# Nanobody variants against a RelE/ParE family toxin

The target is a type II toxin-antitoxin system RelE/ParE family toxin, or possibly one domain of it.

Target sequence: MSGTWSLELTPRVFKQLKKLDKPVARRVLDELEKLVDSEYPQSHCKALTGNYSGLWRYRVGSYRVILDIDQGKLVLLALEVGHRSTNHR

Starting nanobody, numbered sequentially rather than by an antibody scheme: EVQLVESGGGVVQPGGSLRLSCAASGFTLKDKRMSWVRQAPGKGPEWVSSIYVDFDYAMYADSVKGRFTISRDNSKNTLYLQMNSLRPEDTALYYCAKDARRGNPDDRSSQGTLVTVSS

Structure prediction before any mutation:
């Protein structure tokens, strides 16, 4: 496969990013873009368990991003952005 | 129906400038990552620049940093690429794309606008 990973953001994530201070939102976006450029994006994420099994968490400073990682399509789908102390997953 | 229509291409001498436009319909640029991609004759697509419109966060390929500027006018639902200090290697078909990061030949749904840099 010669493809590059792609990053997709849900409308929910765009809304959540808009609630952050703009420099924080830019930092989150910048780190997500770096993640999709990495050779093994999953290695930088933590697999979630329980009711969220099959999803992944990526931390950016005080925030975390919940991701769906599709290895077959090489897509990282951002599902949620929130402060780390919210819902210790 | 989603449509992207590019314009502003043409023939220009090395060192010259052009401003490309990409008029979007069927969706708003707001809440989107928008990209410019180029394809030189006989080569694959090459990502040029992206912008996360609501965050004023723009990114550029190393080959164009300092010379090209991506921008938008949300009231006209139009994306722009200001190209300065043009070089012969910038000769390509330029097109805009929604949510494209690296350019994908199968994702192009628009005609593009041709830029030719030659003396």
């Amino acid at each position: 496969m010669s493809g590059t990973w792609s990053l997709e953001l849900t409308p929910r994530v765009f809304k959540q990013l808009k609630k952050l201070d703009k420099p924080v939102a830019r930092r989150v976006l910048d780190e997500l873009e770096k993640l999709v450029d990495s050779e093994y994006p999953q290695s930088h994420c933590k697999a979630l368990t329980g009711n969220y099994s099959g999803l992944w968490r990526y931390r950016v400073g005080s925030y975390r991003v919940i991701l769906d990682i599709d290895q077959g399509k090489l897509v990282l789908l951002a599902l949620e952005v929130g402060h780390r102390s919210t819902n210790h997953r | 129906e989603v449509q992207l229509v590019e314009s502003g291409g043409g023939v220009v001498q090395p060192g010259g400038s052009l401003r490309l436009s990409c008029a979007a319909s069927g969706f708003t640029l707001k809440d989107k990552r928008m990209s410019w991609v180029r394809q030189a004759p006989g080569k694959g697509p090459e990502w040029v620049s992206s912008i996360y419109v609501d965050f004023d966060y723009a990114m550029y390929a190393d080959s164009v940093k300092g010379r090209f500027t991506i921008s938008r006018d949300n009231s006209k639902n139009t994306l722009y690429l200001q190209m300065n200090s043009l070089r012969p290697e910038d000769t390509a078909l330029y097109y805009c794309a929604k949510d494209a990061r690296r350019g994908n030949p199968d994702d192009r749904s628009s005609q593009g606008t041709l830029v030719t840099v030659s003396s």

All structures and binding outcomes described here come from computational prediction, and none has been measured.

## Binder positions 31, 33 and 57

Variant 1 mutates binder Asp31 to Trp and ranks lower than the starting design, which serves as the reference. Asp31 forms a salt bridge with Lys18 on a target helix. Tryptophan has no charge to offer the lysine, a plausible cause of the drop, although the variant's pose is too uncertain to show where the ring goes.

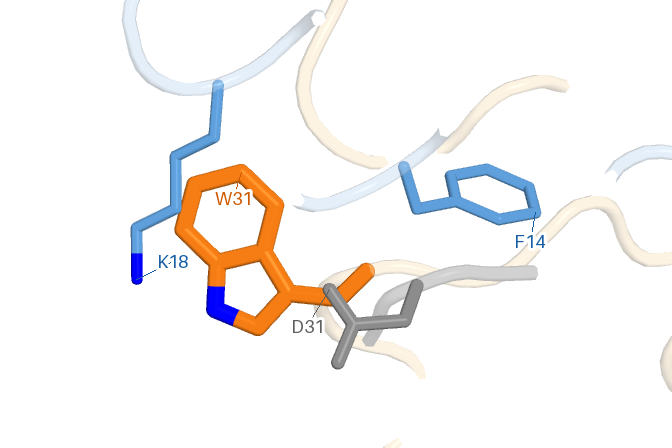
Binder Asp31 to Trp is shown with the old side chain in gray, the new one in orange, and target Phe14 and Lys18 in blue. Dashes in these pictures mark polar contacts in a single prediction; some don't hold up in repeat predictions, and the text doesn't count them.

Variant 2 changes binder Arg33 to His, which is predicted to diminish binding sharply. The arginine links two parts of the target, hydrogen bonding to the strand backbone at Leu7 and pairing with Glu33 on a helix. No reliable complex emerges with histidine, which is probably too short and too weakly charged to do both jobs.

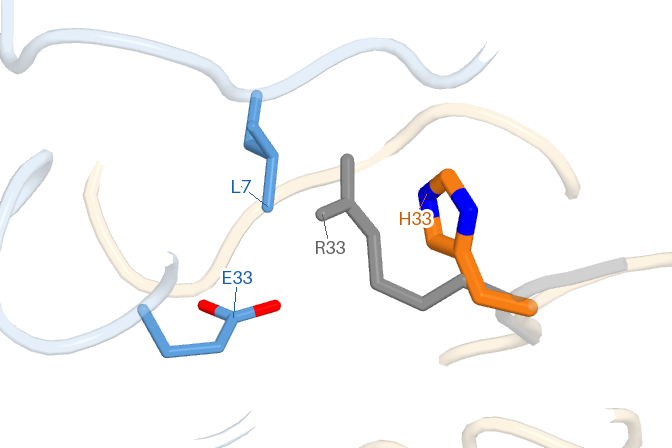
Binder Arg33 to His, overlaid on the reference pose, appears with target Leu7 and Glu33.

In variant 3, binder Asp31 becomes Phe, and the predicted effect is strongly negative. The carboxylate that pairs with target Lys18 is again removed, and the binder cannot be placed with confidence. The two aromatic replacements together suggest that added hydrophobic surface does not make up for this charge pair.

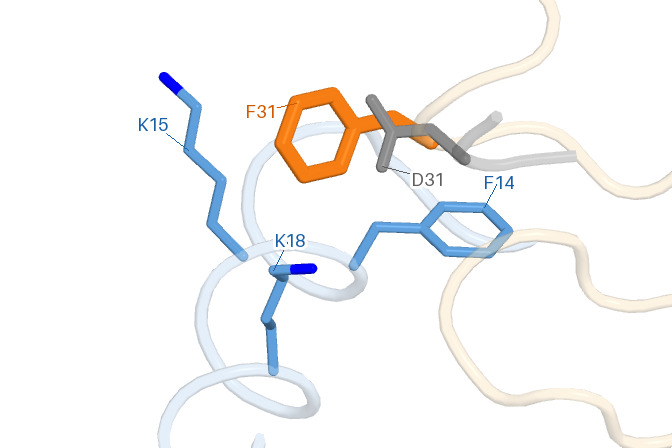
Binder Asp31 to Phe is drawn beside target Phe14, Lys15 and Lys18.

Variant 4 combines binder Asp31 to Arg with Tyr57 to Ala and ranks far lower. In the reference, Asp31 pairs with target Lys18, while Tyr57 rests on target Leu29 and Asp30 and hydrogen bonds to the latter. Arginine could repel the lysine, and alanine lacks both ring and hydroxyl. With two mutations and no dependable pose, their shares of the loss cannot be separated.

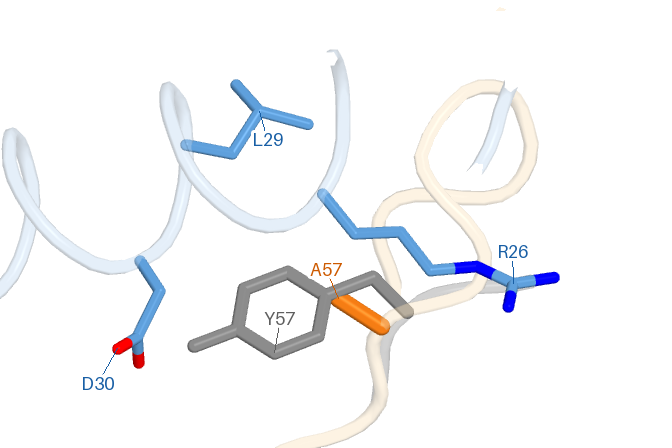
Binder Tyr57 to Ala, overlaid on the reference pose, appears with target Arg26, Leu29 and Asp30.

## CDR3 and the CDR2 tyrosines

Variant 5 mutates Gly103 to Asn in CDR3, the binder's third recognition loop, and is predicted to boost binding. Glycine makes no lasting contact, whereas asparagine lies against target Thr4 and hydrogen bonds to target Asp37. Binder Tyr57 also gains contact with target Arg26. A small neutral amide seems well suited to extending the interface at this polar edge. This variant becomes the reference.

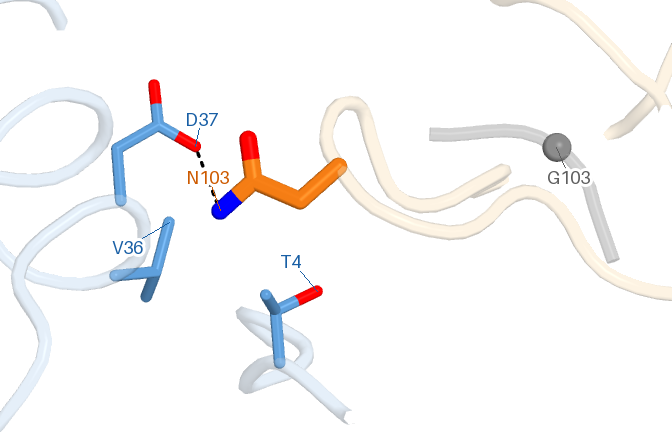
Binder Gly103 to Asn is shown with target Thr4, Val36 and Asp37, with the old binder superposed on the new pose.

Variant 6, binder Tyr52 to Phe, underperforms badly in silico. Tyr52 sits against target Leu9, Leu29 and Glu33 and hydrogen bonds to that glutamate. Phenylalanine keeps the ring and lacks only the hydroxyl, yet the complex is no longer well defined. The hydrogen bond therefore appears to be an important anchor beside the hydrophobic patch.

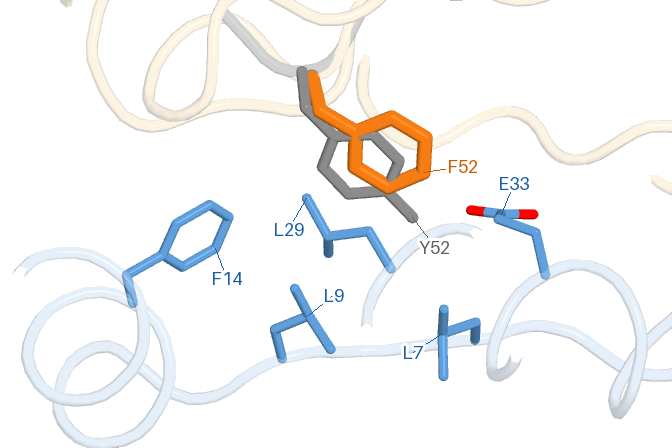
Binder Tyr52 to Phe, overlaid on the reference pose, appears among target Leu7, Leu9, Phe14, Leu29 and Glu33.

Variant 7 changes binder Arg102 to Glu and is predicted to be very harmful. In the reference, Arg102 forms salt bridges with target Glu33 and Asp37 and hydrogen bonds to the Glu33 backbone. The variant has no trustworthy pose, likely because it brings a negative charge toward two acidic residues.

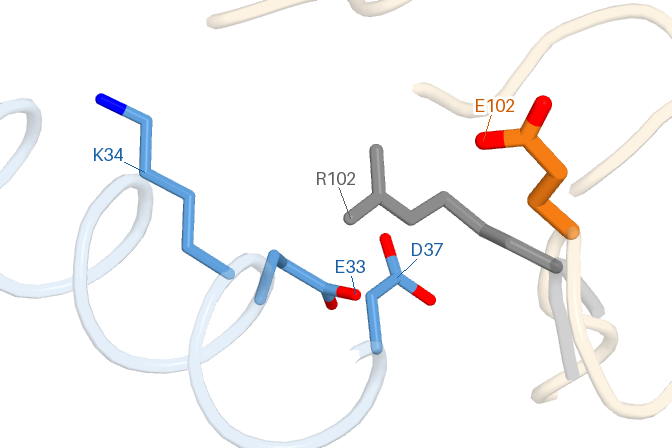
Binder Arg102 to Glu, overlaid on the reference pose, is drawn with target Glu33, Lys34 and Asp37.

Variant 8 takes binder Tyr57 to His and ranks far lower. The tyrosine covers Arg26, Leu29 and Asp30 along the target helix and hydrogen bonds to Asp30. A smaller, more polar ring may be unable to supply the same coverage and reach, though the modelled arrangement is too uncertain to confirm this.

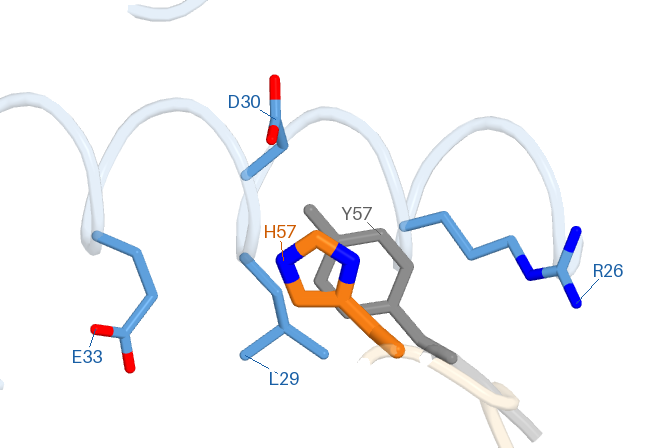
Binder Tyr57 to His is shown near target Arg26, Leu29, Asp30 and Glu33.

For variant 9, binder Asn103 to Glu, the predicted effect is negative. Asparagine touches target Thr4 and hydrogen bonds to target Asp37, but glutamate finds no stable partner. Binder Arg102 also loses its bond to the backbone of target Glu33. A carboxylate cannot replace the amide as a hydrogen bond donor and is probably unwelcome near Asp37.

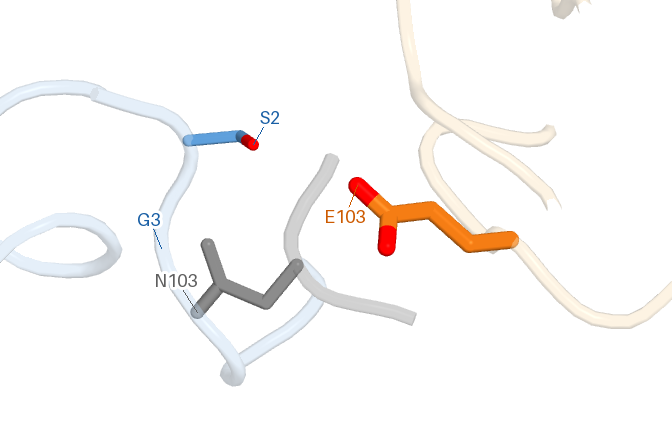
Binder Asn103 to Glu appears with target Ser2 and Gly3, with the old binder superposed on the new pose.

Variant 10 mutates binder Arg102 to Asn and is predicted to diminish binding greatly. The arginine engages target Glu33 and Asp37, and with asparagine no convincing bound arrangement is found. Since this replacement is neutral, simply avoiding repulsion seems insufficient: the position appears to need arginine's charge, its reach or both.

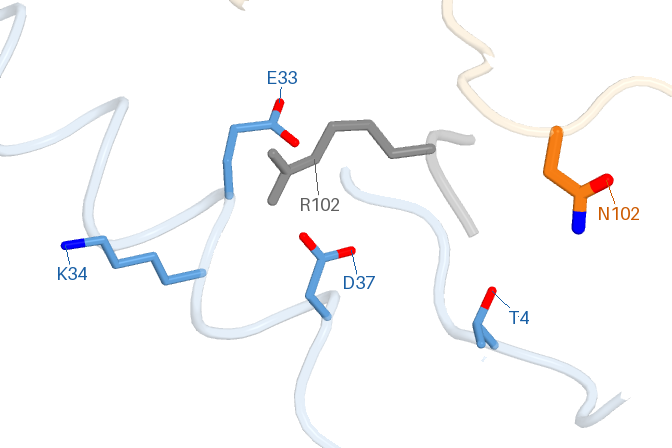
Binder Arg102 to Asn, overlaid on the reference pose, appears with target Thr4, Glu33, Lys34 and Asp37.

## CDR2 along the helical face

Variant 11 changes binder Asp54 to Trp and ranks far lower. Both side chains lie against target Lys18, but only aspartate forms a salt bridge with it. In CDR3, binder Arg101 gains contact with target Glu8 and binder Asn103 bonds to the target Thr4 backbone, while binder Arg102 loses its bond to the target Glu33 backbone. The gains apparently fail to offset the lost bonds or the burden of a bulky indole.

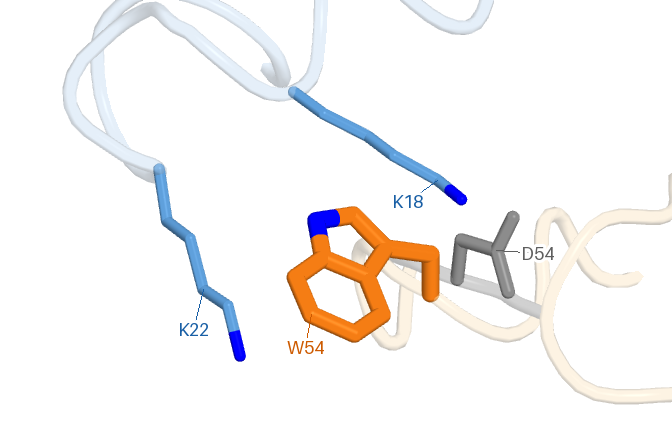
Binder Asp54 to Trp is drawn with target Lys18 and Lys22.

Variant 12 pairs binder Tyr57 to His with Met59 to His and underperforms in silico. His57 still touches target Arg26 and Asp30 but gives up Leu29 and the hydrogen bond to Asp30. His59 rests on target Glu33, as methionine does. Elsewhere, binder Asn103 gains hydrogen bonds to target Ser6 and the backbones of target Thr4 and Leu74. However, target Glu33 loses its salt bridge to binder Arg33 and its backbone bond to binder Arg102, and binder Phe55 leaves target Phe14. The drop is milder than with His57 alone, so His59 may partly compensate.

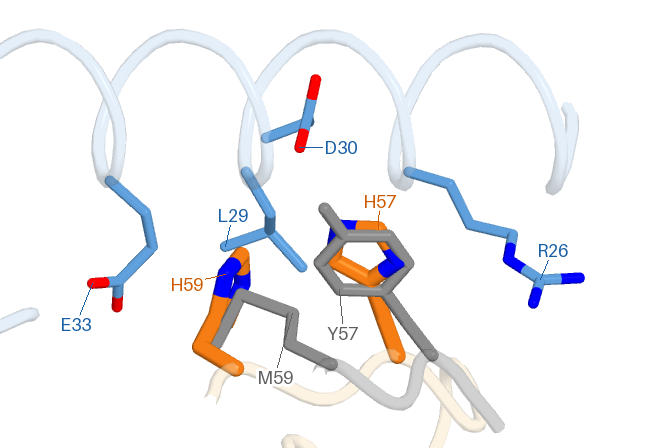
Binder Tyr57 to His and Met59 to His are shown with target Arg26, Leu29, Asp30 and Glu33.

## CDR3 positions 101 to 103

In variant 13, binder Asn103 becomes Val, with a strongly negative predicted effect. Valine keeps neither the contact with target Thr4 nor the bond to target Asp37, and the pose shifts. Binder Arg101 leaves target Ser6 to pair with target Glu33 and Asp37, binder Arg102 loses its bonds to Glu33, and binder Asp56 pairs with target Lys22. The branched, nonpolar side chain may disturb the loop in a way that the new salt bridges cannot repay.

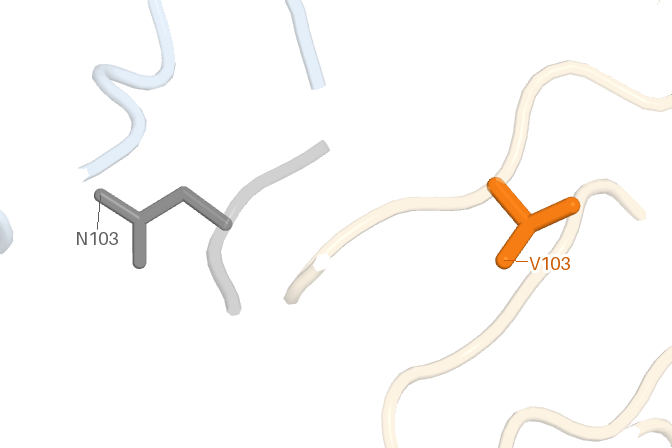
Binder Asn103 to Val is shown with the old binder superposed on the new pose and no target residue near enough to draw.

Variant 14, binder Arg102 to Lys, is predicted to be harmful. Lysine keeps the positive charge but makes no consistent contact, whereas arginine holds target Glu33 and Asp37. The penalty is smaller than for glutamate or asparagine. Charge thus seems to help, while the broad guanidinium group, which donates hydrogen bonds in several directions, probably provides the rest.

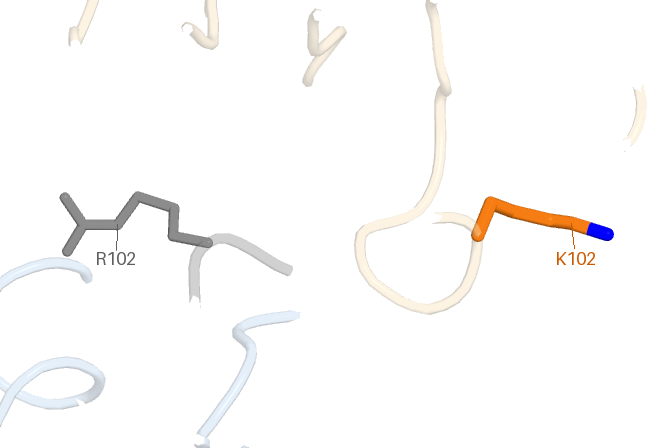
Binder Arg102 to Lys is shown with the old binder superposed on the new pose and no target residue within drawing range.

Variant 15 mutates binder Arg101 to His and ranks far higher. In the reference, Arg101 touches and hydrogen bonds to target Ser6. Histidine lies against both Ser6 and Leu7 on the target strand and hydrogen bonds to target Glu33. Binder Asp56 gains a salt bridge with target Lys22, while binder Arg33 loses its own with Glu33 and binder Tyr57 leaves target Arg26. The compact ring seems to fit between strand and helix better than a long, flexible chain. His101 joins Asn103 in the new reference.

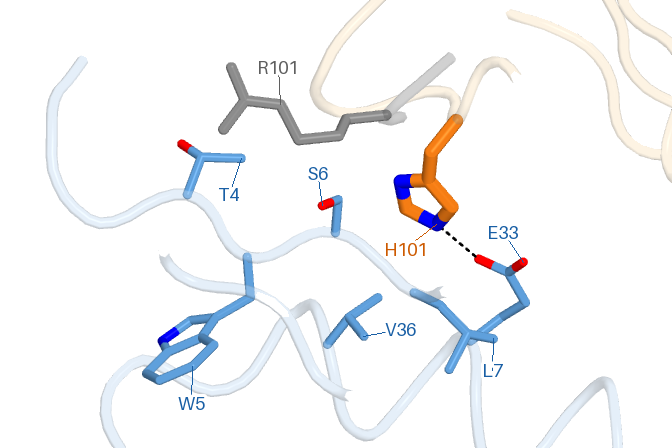
Binder Arg101 to His appears among target Thr4, Trp5, Ser6, Leu7, Glu33 and Val36.

## Around target Phe14, Lys18 and Lys22

Variant 16 applies binder Asp54 to Trp to this reference and is predicted to diminish binding severely. Aspartate's salt bridge with target Lys18 is removed, and this time no reliable pose remains. A large loss in both backgrounds suggests that the problem is local to position 54.

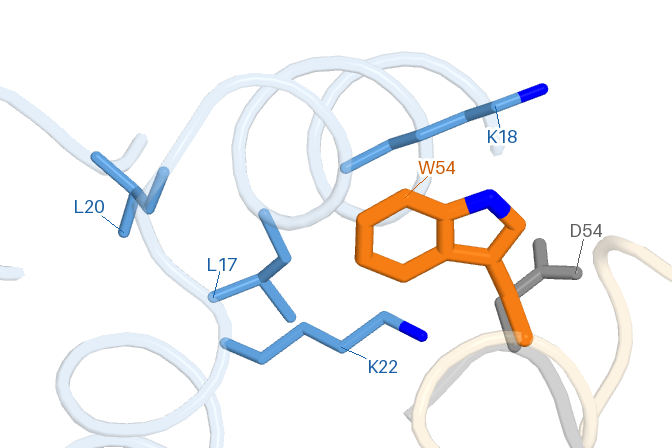
Binder Asp54 to Trp is drawn near target Leu17, Lys18, Leu20 and Lys22.

Variant 17 changes binder Phe55 to Ala and underperforms by a wide margin in silico. The phenyl ring nestles among target Phe14, Leu17, Lys18, Ala25 and Leu29, while the residue's backbone hydrogen bonds to target Arg26. The alanine variant cannot be positioned reliably. Since alanine could in principle keep the backbone bond, the unfilled hydrophobic patch is the likelier cause.

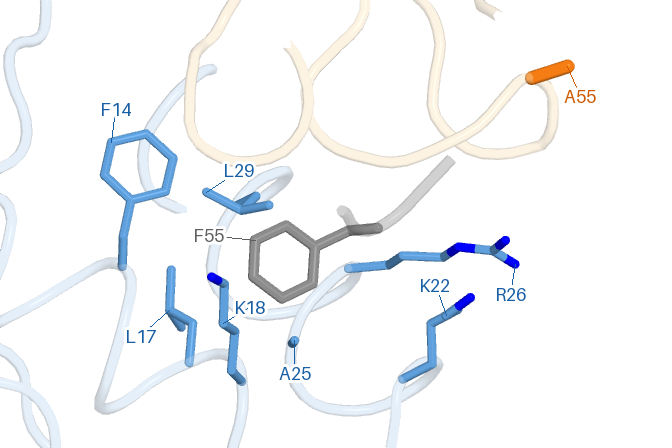
Binder Phe55 to Ala, overlaid on the reference pose, appears with target Phe14, Leu17, Lys18, Ala25, Arg26 and Leu29.

Variant 18 combines binder Lys32 to His with Asp54 to Tyr and is predicted to be helpful. Position 32 only grazes target Phe14, before and after. Tyr54 gives up the salt bridge with target Lys18 but lies against both Lys18 and Lys22, and its backbone hydrogen bonds to Lys22. Binder Tyr57 regains target Arg26, while binder Asp56 loses its pairing with Lys22. A tyrosine ring may suit the lysines' hydrocarbon stems where the larger tryptophan does not. Although the contacts point toward position 54, neither mutation is tested alone, and both enter the reference together.

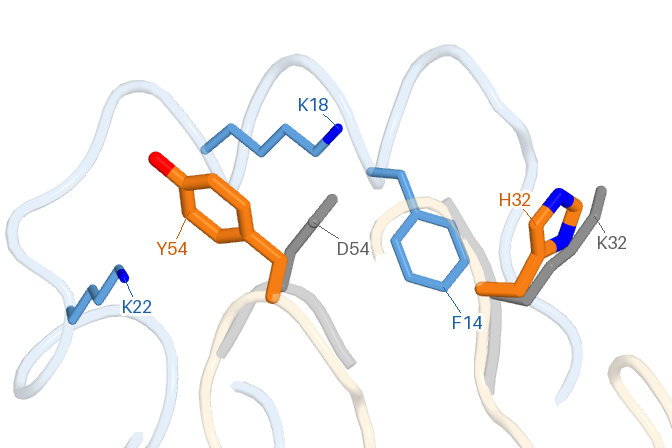
Binder Asp54 to Tyr and Lys32 to His are shown with target Phe14, Lys18 and Lys22.

Variant 19 mutates binder Lys30 to Glu and His32 to Trp, and it ranks lower. Lys30 has no persistent partner, and Glu30 only brushes target Lys18. Trp32, like histidine, makes marginal contact with target Phe14. These small differences do not explain the drop, and neither mutation is kept.

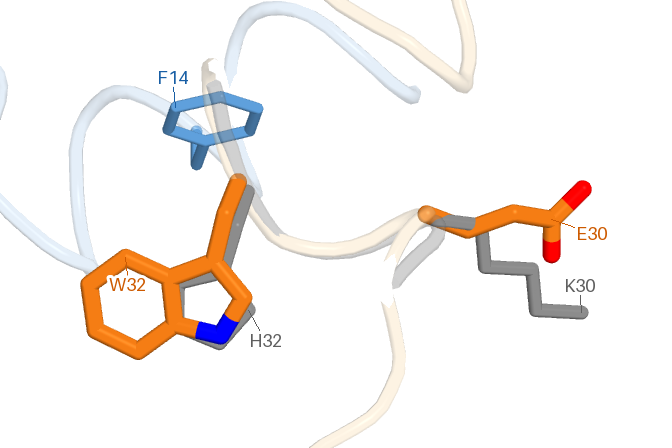
Binder Lys30 to Glu and His32 to Trp are drawn with target Phe14.

## The whole interface

Variant 18 is the best design overall. It carries Lys32 to His, Asp54 to Tyr, Arg101 to His and Gly103 to Asn, ranks far higher than the start, and has a confidently predicted interface.

Final nanobody sequence: EVQLVESGGGVVQPGGSLRLSCAASGFTLKDHRMSWVRQAPGKGPEWVSSIYVYFDYAMYADSVKGRFTISRDNSKNTLYLQMNSLRPEDTALYYCAKDAHRNNPDDRSSQGTLVTVSS

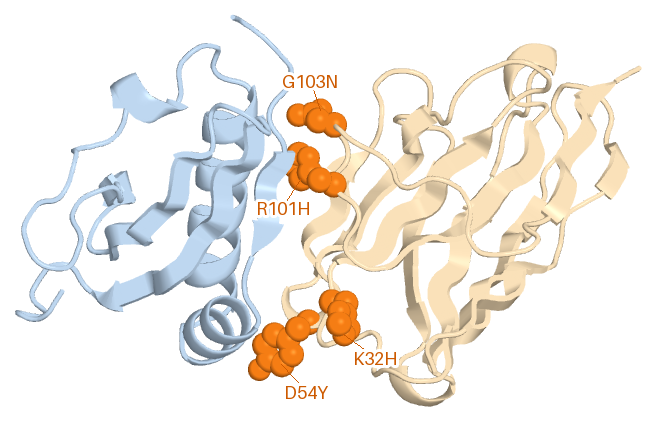
The final complex shows the target in pale blue and the binder in pale orange, with side chains that differ from the start as orange spheres.

Against this target, the predictions favor an aromatic CDR2 over the helical face. Binder Phe55 covers the hydrophobic patch around target Phe14, Leu17 and Leu29, while binder Tyr52 and Tyr57 combine ring packing with hydrogen bonds to target Glu33 and Asp30, respectively. Near target Lys18 and Lys22, they favor aspartate at binder position 31 and tyrosine at 54, the latter tested only alongside His32.

Toward the target's strand and its acidic Glu33 and Asp37, the predictions favor specific polar side chains on the binder. Arg33 reaches the target Leu7 backbone, His101 connects strand and helix, and Arg102 engages both acids. Asn103 sits on target Thr4, and in the final model its hydrogen bond goes to the target Trp5 backbone.

The binder changes they disfavor are aromatics at 31, tryptophan at 54, acids at 102 or 103, valine at 103, and smaller side chains at 33, 55 or 57. Even Tyr52 to Phe and Arg102 to Lys are predicted to diminish binding, so a similar side chain is a poor substitute where particular hydrogen bonds hold the modelled interface together.